User: The target is a carrier domain-containing protein from Pseudonocardiaceae.

Target sequence: MTIAPSKSGLSTEQLVATLAELMTQGGFPTTARELNENLDALYDKWELDSLGHLDLMVALGNRFGVTITDADAEELKTPTATLHFLTTVLRVDS

Starting nanobody, numbered sequentially along the chain: EVQLVESGGGLVQAGESLRLSCAASGSISGADFLGWYRQPPGKQREGVAAILPGGRTKYAESVKGRFAISKANAKNTVYLQMNSLRPEDTAVYYCKVIGGLGIYWGQGTQVTVSS

The predicted pose of the binder on its target:
């Protein structure tokens, strides 16, 4: 799995690792490996309810210094969608 | 390095009210998320209420109209007013804060609602 470095110095692999870290810190344990194997699953696979999902979006915005609006969050229902959003706003090459 | 201590839990009868407090060891005025979670017996922890950036509030459907989240920045305290309590509200209630230095959880306070 080879990912070209981005302008921000982040790779898609690093974004997946960070997503797993934040989900785990927020009370929804997972690993980068599990996320990579289930990128298209809805977050309810990890039992995120609506507030848990909102919590995760706030944590991502805080960690990366980006704004995630309610409208953005409504579209970020899977790890794939979340990573696509992050690569777009952080200009991470895929 | 923020410590959160919940208080105000206890045993009450259905229909009664309780007010939970979450005292923070540091300032909460700049927090990105101030929230309450609960863990019912034998179930996964679930979100109850939150104060979001801009001061907007959100609630789980099961508690809308009965619970109210608030804060007092001068006291570094988050509150959960719980009215019209039901046996289903029985849980350990946890405070959570997301701020500039990380994600912080309290140790929890037990709420038990008897029928």
């Amino acid at each position: 799995m080879t990912i070209a470095p981005s302008k921000s110095g982040l790779s898609t692999e690093q974004l997946v690792a960070t997503l797993a870290e934040l989900m785990t810190q927020g009370g929804f344990p997972t690993t980068a490996r599990e996320l990579n194997e289930n990128l298209d699953a809805l977050y309810d696979k990890w039992e995120l309810d609506s507030l848990g999902h909102l919590d995760l979006m706030v944590a991502l915005g805080n960690r990366f210094g980006v704004t995630i609006t309610d409208a953005d969050a409504e579209e970020l229902k899977t790890p794939t969608a979340t990573l696509h959003f992050l690569t777009t706003v952080l200009r991470v090459d895929s | 390095e923020v410590q959160l201590v919940e208080s105000g839990g206890g045993l009450v009868q259905a229909g009664e009210s309780l007010r939970l407090s979450c005292a923070a060891s540091g300032s909460i005025s700049g927090a990105d998320f101030l929230g309450w979670y609960r863990q019912p017996p034998g179930k996964q922890r679930e979100g109850v209420a939150a104060i979001l950036p801009g001061g907007r509030t959100k609630y789980a459907e099961s508690v809308k109209g009965r619970f109210a989240i608030s804060k007092a920045n001068a006291k570094n305290t988050v509150y959960l007013q719980m009215n019209s309590l039901r046996p289903e509200d029985t849980a350990v209630y946890y405070c959570k804060v997301i701020g500039g230095l990380g994600i912080y959880w309290g140790q929890g306070t037990q709420v038990t609602v008897s029928s």

Model: All structures and binding effects discussed here are computed predictions, not measurements.

User: How does D32Q/F33N/I98K look for binding?

Model: Very poor: predicted binding deteriorates sharply, with no reliable pose. In the starting binder, CDR1's D32 hydrogen-bonds to target N62, F33 rests on target D55 and V58, and CDR3's I98 lies against target V58 and A59. Putting polar groups in place of both hydrophobic side chains around V58 may be the problem. The starting sequence remains the working design.

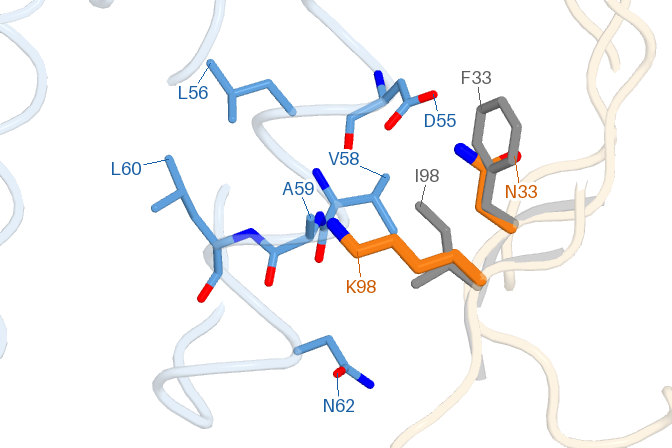
I98K and F33N, laid onto the earlier design's pose near target D55, V58 and A59, with old side chains gray, new ones orange and target residues blue. Dashes in these pictures mark polar contacts in a single prediction; some don't hold up in repeat predictions, and the text doesn't count them.

User: How does the A50Y/Y59L mutant stack up against the working design?

Model: Far behind it in predicted binding. Both CDR2 residues only graze target L51 beforehand, and the mutant has no dependable pose. Tyrosine may be too bulky for the space alanine occupies, though losing the binder's Y59 could also matter.

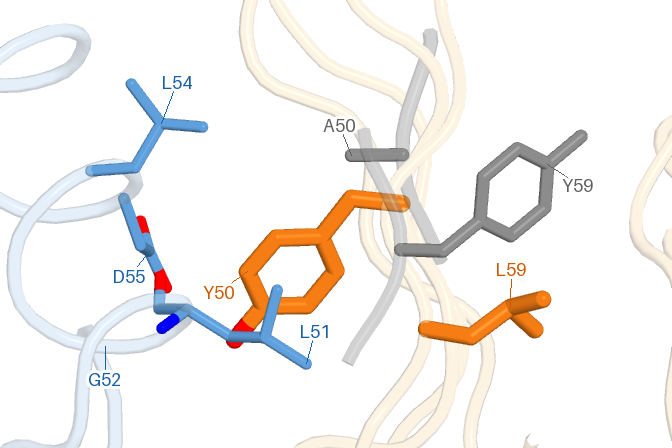
A50Y and Y59L near target L51, G52, L54 and D55.

User: Does L52W/K58P/I98R reduce the binder's hold on the target?

Model: Yes, the predicted hold is greatly reduced, and the pose becomes uncertain. The binder's L52 and K58, in CDR2, originally flank target L54. Tryptophan adds bulk there, proline may distort the strand, and arginine puts a charge where I98 meets nonpolar surface. Any of these could be responsible.

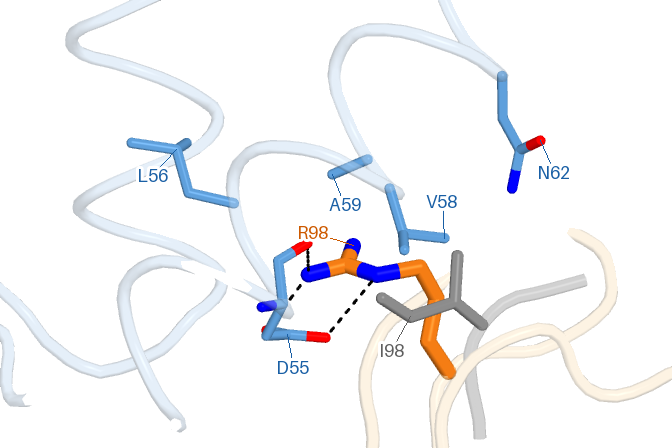
I98R near target D55, V58 and A59.

User: Is D32N/G100Q worth synthesizing for tighter binding?

Model: Probably not; predicted binding looks unchanged, so it is not adopted. The binder's N32 keeps aspartate's hydrogen bond to target N62, suggesting that this bond needs no charge. In CDR3, Q100 only brushes N62, as glycine does, while binder F33 slips off target V58.

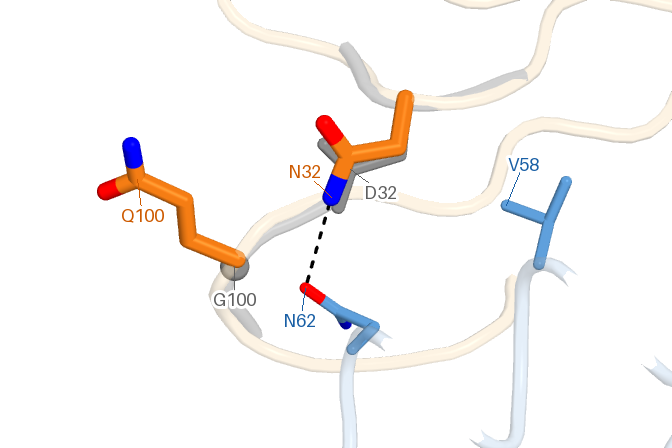
D32N and G100Q beside target V58 and N62.

User: Would L52Y/I98K tighten or loosen the grip?

Model: Loosen it drastically, by prediction. The edits replace the binder's aliphatic contacts with target L54, V58 and A59, and no credible pose emerges. Every mutant so far with a positive charge at binder position 98 behaves this way, which suggests a poor match to the nonpolar surface, although each has other edits too.

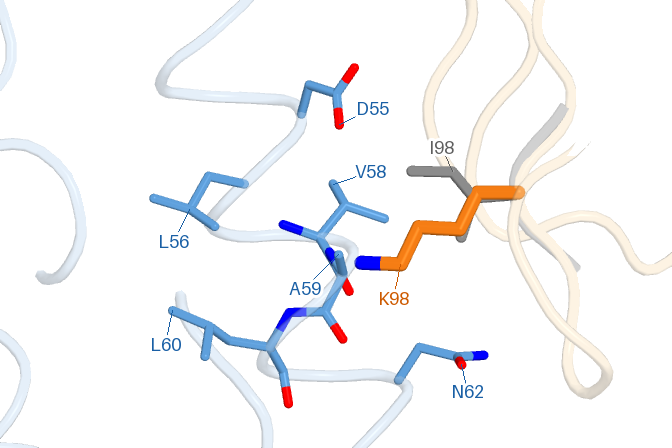
I98K, laid onto the earlier design's pose, near target D55, V58 and A59.

User: How does G99K/G100S look for binding?

Model: Poor; computed binding declines. Both CDR3 glycines start out skimming target N62. K99 does no more than that, while S100 gains a backbone hydrogen bond to N62 and binder F33 loses target V58. The contacts do not clearly explain the decline, but the loop may miss the flexibility of its glycine pair.

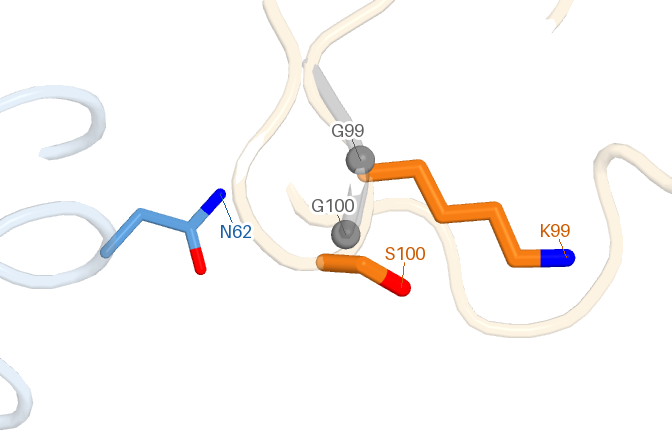
G99K and G100S beside target N62.

User: How does D32S/F33K/K58F compare with the working design?

Model: Roughly level in predicted binding, so nothing is carried forward. The binder's S32 gives up the hydrogen bond to target N62. K33 lays its chain along target L54, D55 and V58 and forms a salt bridge with D55, while F58 takes over lysine's contact with L54. Binder K96 and I103 also gain contacts around target Q25 and G26. Gains and losses may cancel.

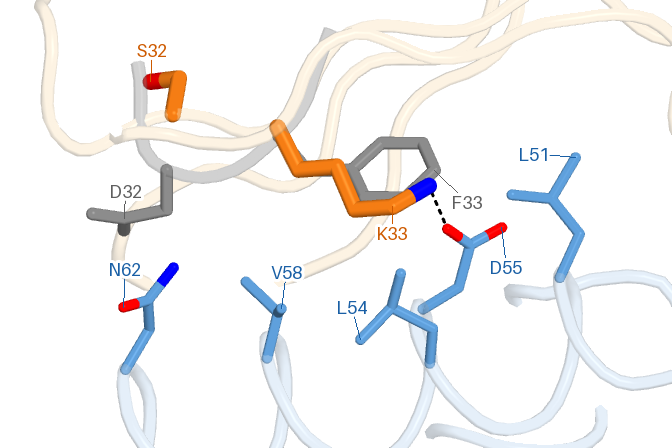
F33K and D32S near target L54, D55, V58 and N62.

User: Does F33L/G99A weaken the hold?

Model: No, the predicted hold is about the same, and the working design stands. The binder's L33 keeps phenylalanine's contacts with target D55 and V58 and also reaches L54. A99 remains at the fringe of target N62, and binder G100 gains a backbone hydrogen bond to it. These additions bring no evident net benefit.

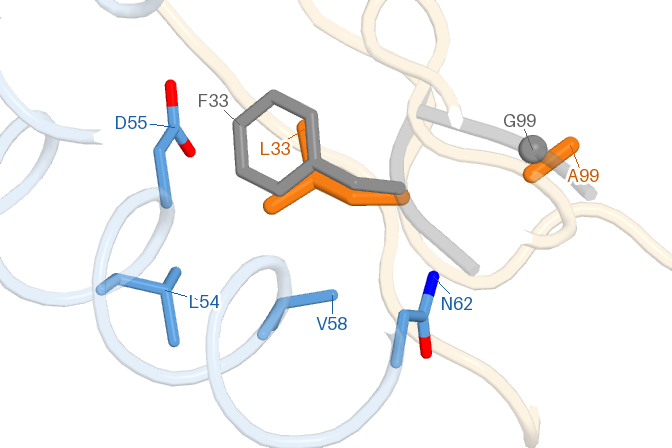
F33L and G99A near target L54, D55, V58 and N62.

User: Is F33L/P53A worth making if I want tighter binding?

Model: Yes, likely: predicted binding improves, and this becomes the working design. The binder's L33 again adds target L54 to D55 and V58, perhaps fitting the helix better than a flat ring. CDR2 position 53 has no lasting target contact as proline or alanine. Since F33L comes out level alongside G99A, the partner edit seems to matter, in a way the contacts do not reveal.

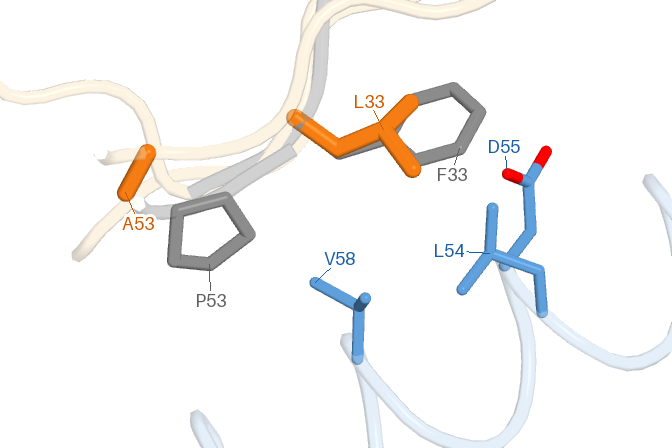
F33L and P53A with target L54, D55 and V58.

User: Would D32L/L33F tighten or loosen the grip?

Model: It is predicted to loosen it greatly. The binder's L32 trades a hydrogen bond to target N62 for simple packing, and restoring F33 forfeits target L54. Binder K96 also loses its hydrogen bond to the backbone of target G26, and I103 leaves target Q25, so the disturbance appears to spread into CDR3.

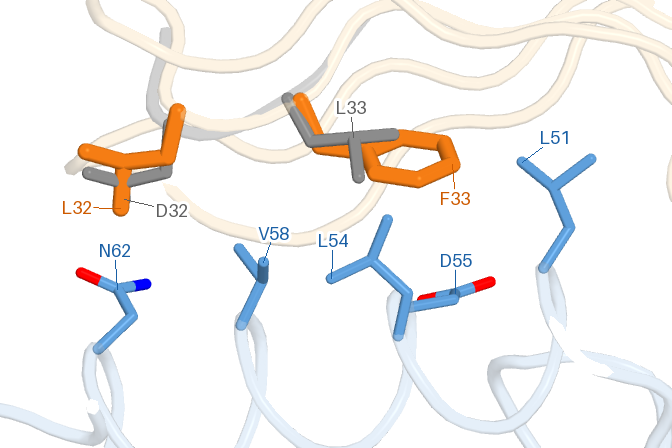
L33F and D32L near target L54, D55, V58 and N62.

User: How does A50S/L52N look for binding?

Model: Poor; modelled binding weakens. The binder's S50 is still only marginally in contact, but N52 abandons leucine's contact with target L54, and binder K58 comes off L54 too. Making this part of CDR2 polar probably leaves that hydrophobic side chain less covered, and a new contact between binder I103 and target G26 does not compensate.

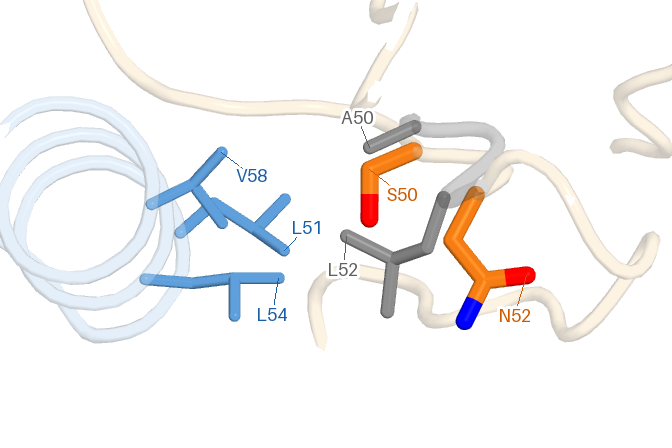
A50S and L52N near target L51, L54 and V58.

User: Where does A31I/D32L/K58F stand against the working design?

Model: Ahead of it in predicted binding, so all three edits are kept. The binder's L32 exchanges aspartate's hydrogen bond for packing against target V58 and N62. F58 offers target L54 a nonpolar ring in place of lysine, though binder L52 withdraws from L54. I31, in CDR1, makes no consistent contact, just like alanine. Binder R45 and G100 gain backbone hydrogen bonds with target G27 and N62, respectively. Better hydrophobic coverage is a plausible reason, and D32L evidently can suit a design that retains L33.

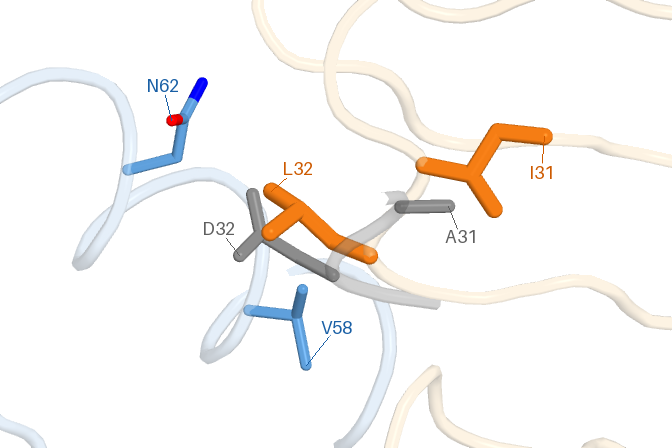
D32L and A31I near target V58 and N62.

User: Does L32I/A50I reduce the hold?

Model: Yes, the computed hold is reduced. The binder's I32 touches target V58 and N62 as leucine does, and I50 now presses on target L54, which alanine only skims. However, binder L33 loses L54, and G100 loses its hydrogen bond to N62. The branched side chains may be displacing useful neighbors.

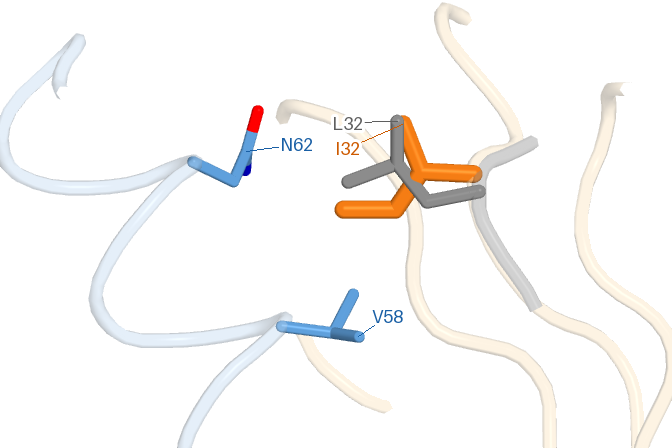
L32I beside target V58 and N62.

User: Is L32Y/F58W/G100I worth synthesizing for a tighter binder?

Model: No, it is predicted to bind much worse. The binder's Y32 hydrogen-bonds to target N62 but no longer covers V58, and I100 lacks glycine's backbone bond to N62. W58 spreads from target L54 onto S50 and L51, and binder Y37 and I98 pick up contacts too. The extra bulk may shift the binder into a poorer fit despite the wider contact.

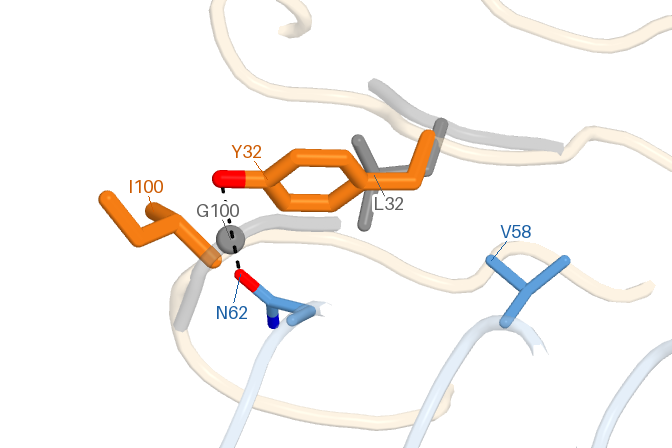
L32Y and G100I beside target V58 and N62.

User: Would L34M/G100Q tighten or loosen the grip?

Model: Tighten it, according to the prediction, making this the new working design. CDR1 position 34 has no stable target contact with either side chain. The binder's Q100 preserves glycine's backbone hydrogen bond to target N62, while I103 loses target G26. The contacts do not account for the gain. Methionine might adjust the nanobody's own packing, but neither edit is tested alone.

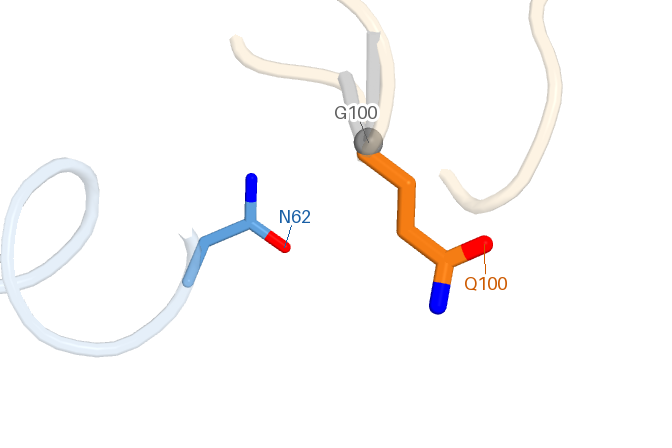
G100Q beside target N62.

User: How does L32R/Q100Y look for binding?

Model: Poor; predicted binding drops. The binder's R32 hydrogen-bonds to target N62 but gives up leucine's contact with V58. Y100 retains the backbone bond to N62, and binder G99 adds another. With L32Y, this suggests that extra hydrogen bonding at N62 is a poor exchange for nonpolar contact with V58.

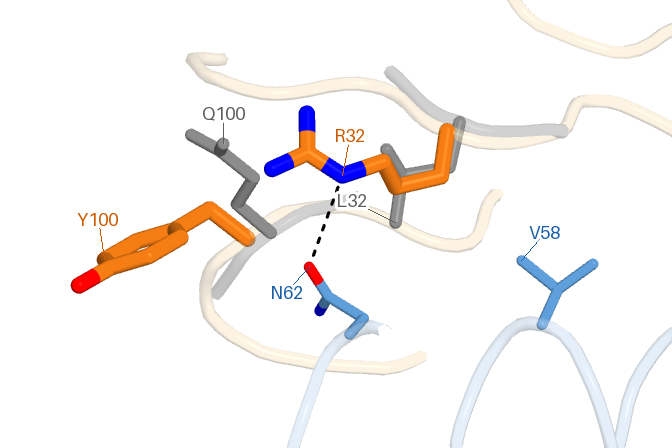
L32R and Q100Y beside target V58 and N62.

User: How does L32P/Q100R/I103A stack up against the working design?

Model: Behind it in modelled binding. The binder's P32 still meets target V58 and N62, though proline may constrain CDR1. R100 loses the backbone bond to N62, which binder G99 picks up, and CDR3's A103 is too short to keep isoleucine's packing against target Q25. Binder I98 also shifts from target D55 toward A59. The cost could come from either loop.

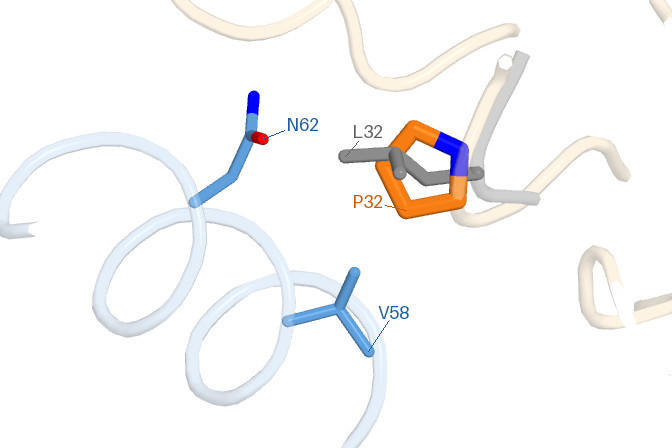
L32P beside target V58 and N62.

User: Does A50S/L52F/I103V reduce the hold?

Model: Yes, the hold is expected to weaken. The binder's F52 sits against target L54 and V58, where leucine now only grazes V58, but binder L33 loses L54 and Y37 loses its packing on target D55. S50 remains peripheral, and V103 scarcely reaches target Q25. The ring may crowd its neighbors, while shortening position 103 again costs contact.

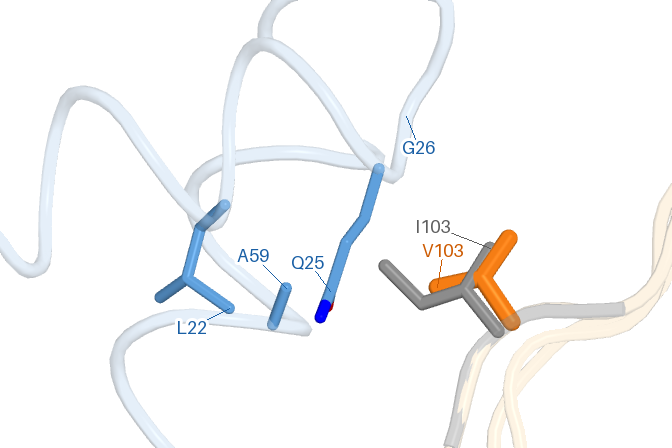
I103V near target L22, Q25 and G26.

User: Is L33F/R56S worth synthesizing for tighter binding?

Model: No, its predicted binding is far worse. The binder's F33 keeps target D55 and V58 but swaps L54 for L51, and Y37's packing likewise moves from D55 to L51. In CDR2, S56 cannot maintain arginine's salt bridge with target D70. Both losses plausibly contribute, and both mutants that restore F33 fall sharply.

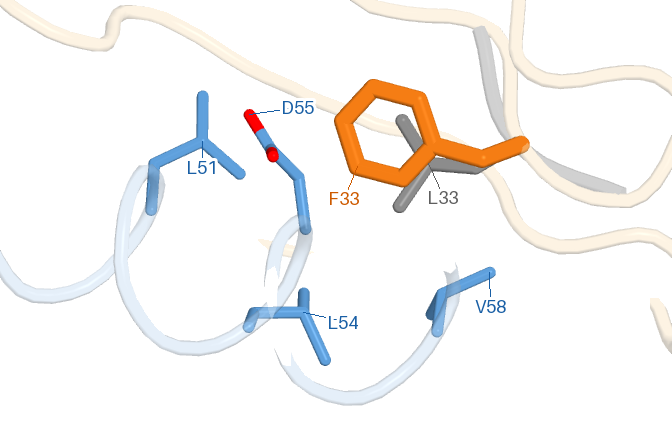
L33F near target L51, L54, D55 and V58.

User: Which design is best overall, and what does this target want from a binder?

Model: The best is the working design carrying A31I/D32L/F33L/L34M/P53A/K58F/G100Q. It has a confidently modelled interface and is predicted to bind far better than the start.

Final sequence: EVQLVESGGGLVQAGESLRLSCAASGSISGILLMGWYRQPPGKQREGVAAILAGGRTFYAESVKGRFAISKANAKNTVYLQMNSLRPEDTAVYYCKVIGQLGIYWGQGTQVTVSS

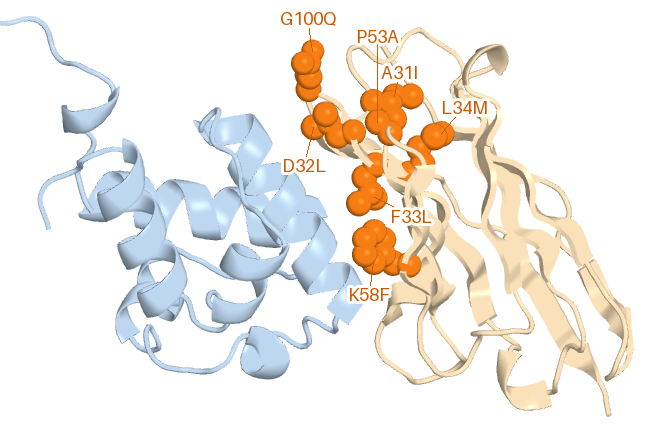
The whole final complex, with the target pale blue, the binder pale orange and side chains that differ from the start as orange spheres.

The predictions favor well-fitted hydrophobic side chains over the target helix bearing L54 and V58. On the binder, that means leucine at 32 and 33, phenylalanine at 58 and isoleucine at 98, with I103 against target Q25. They also favor I31, M34 and A53 in the combinations tried, although these make no steady target contact.

Polar contacts hold this patch in place in the model. Binder K96 forms a salt bridge with target D55, Y37 hydrogen-bonds to D55, R56 pairs with target D70, and Q100 makes a backbone hydrogen bond with target N62. From the framework, Q44 and G47 meet target E47 and D49, while W105 engages target Q25 and G26. Apart from R56 and Q100, these positions are never edited, so their importance is inferred from the structure.

The predictions disfavor mutants with a positive charge at binder position 98, a return to phenylalanine at 33, replacements for A50 or L52, a shorter side chain at 103, or loss of R56. They also disfavor trading the contact between binder L32 and target V58 for a hydrogen bond. Because edits always come in combination, these patterns are stronger evidence than any verdict on a single residue.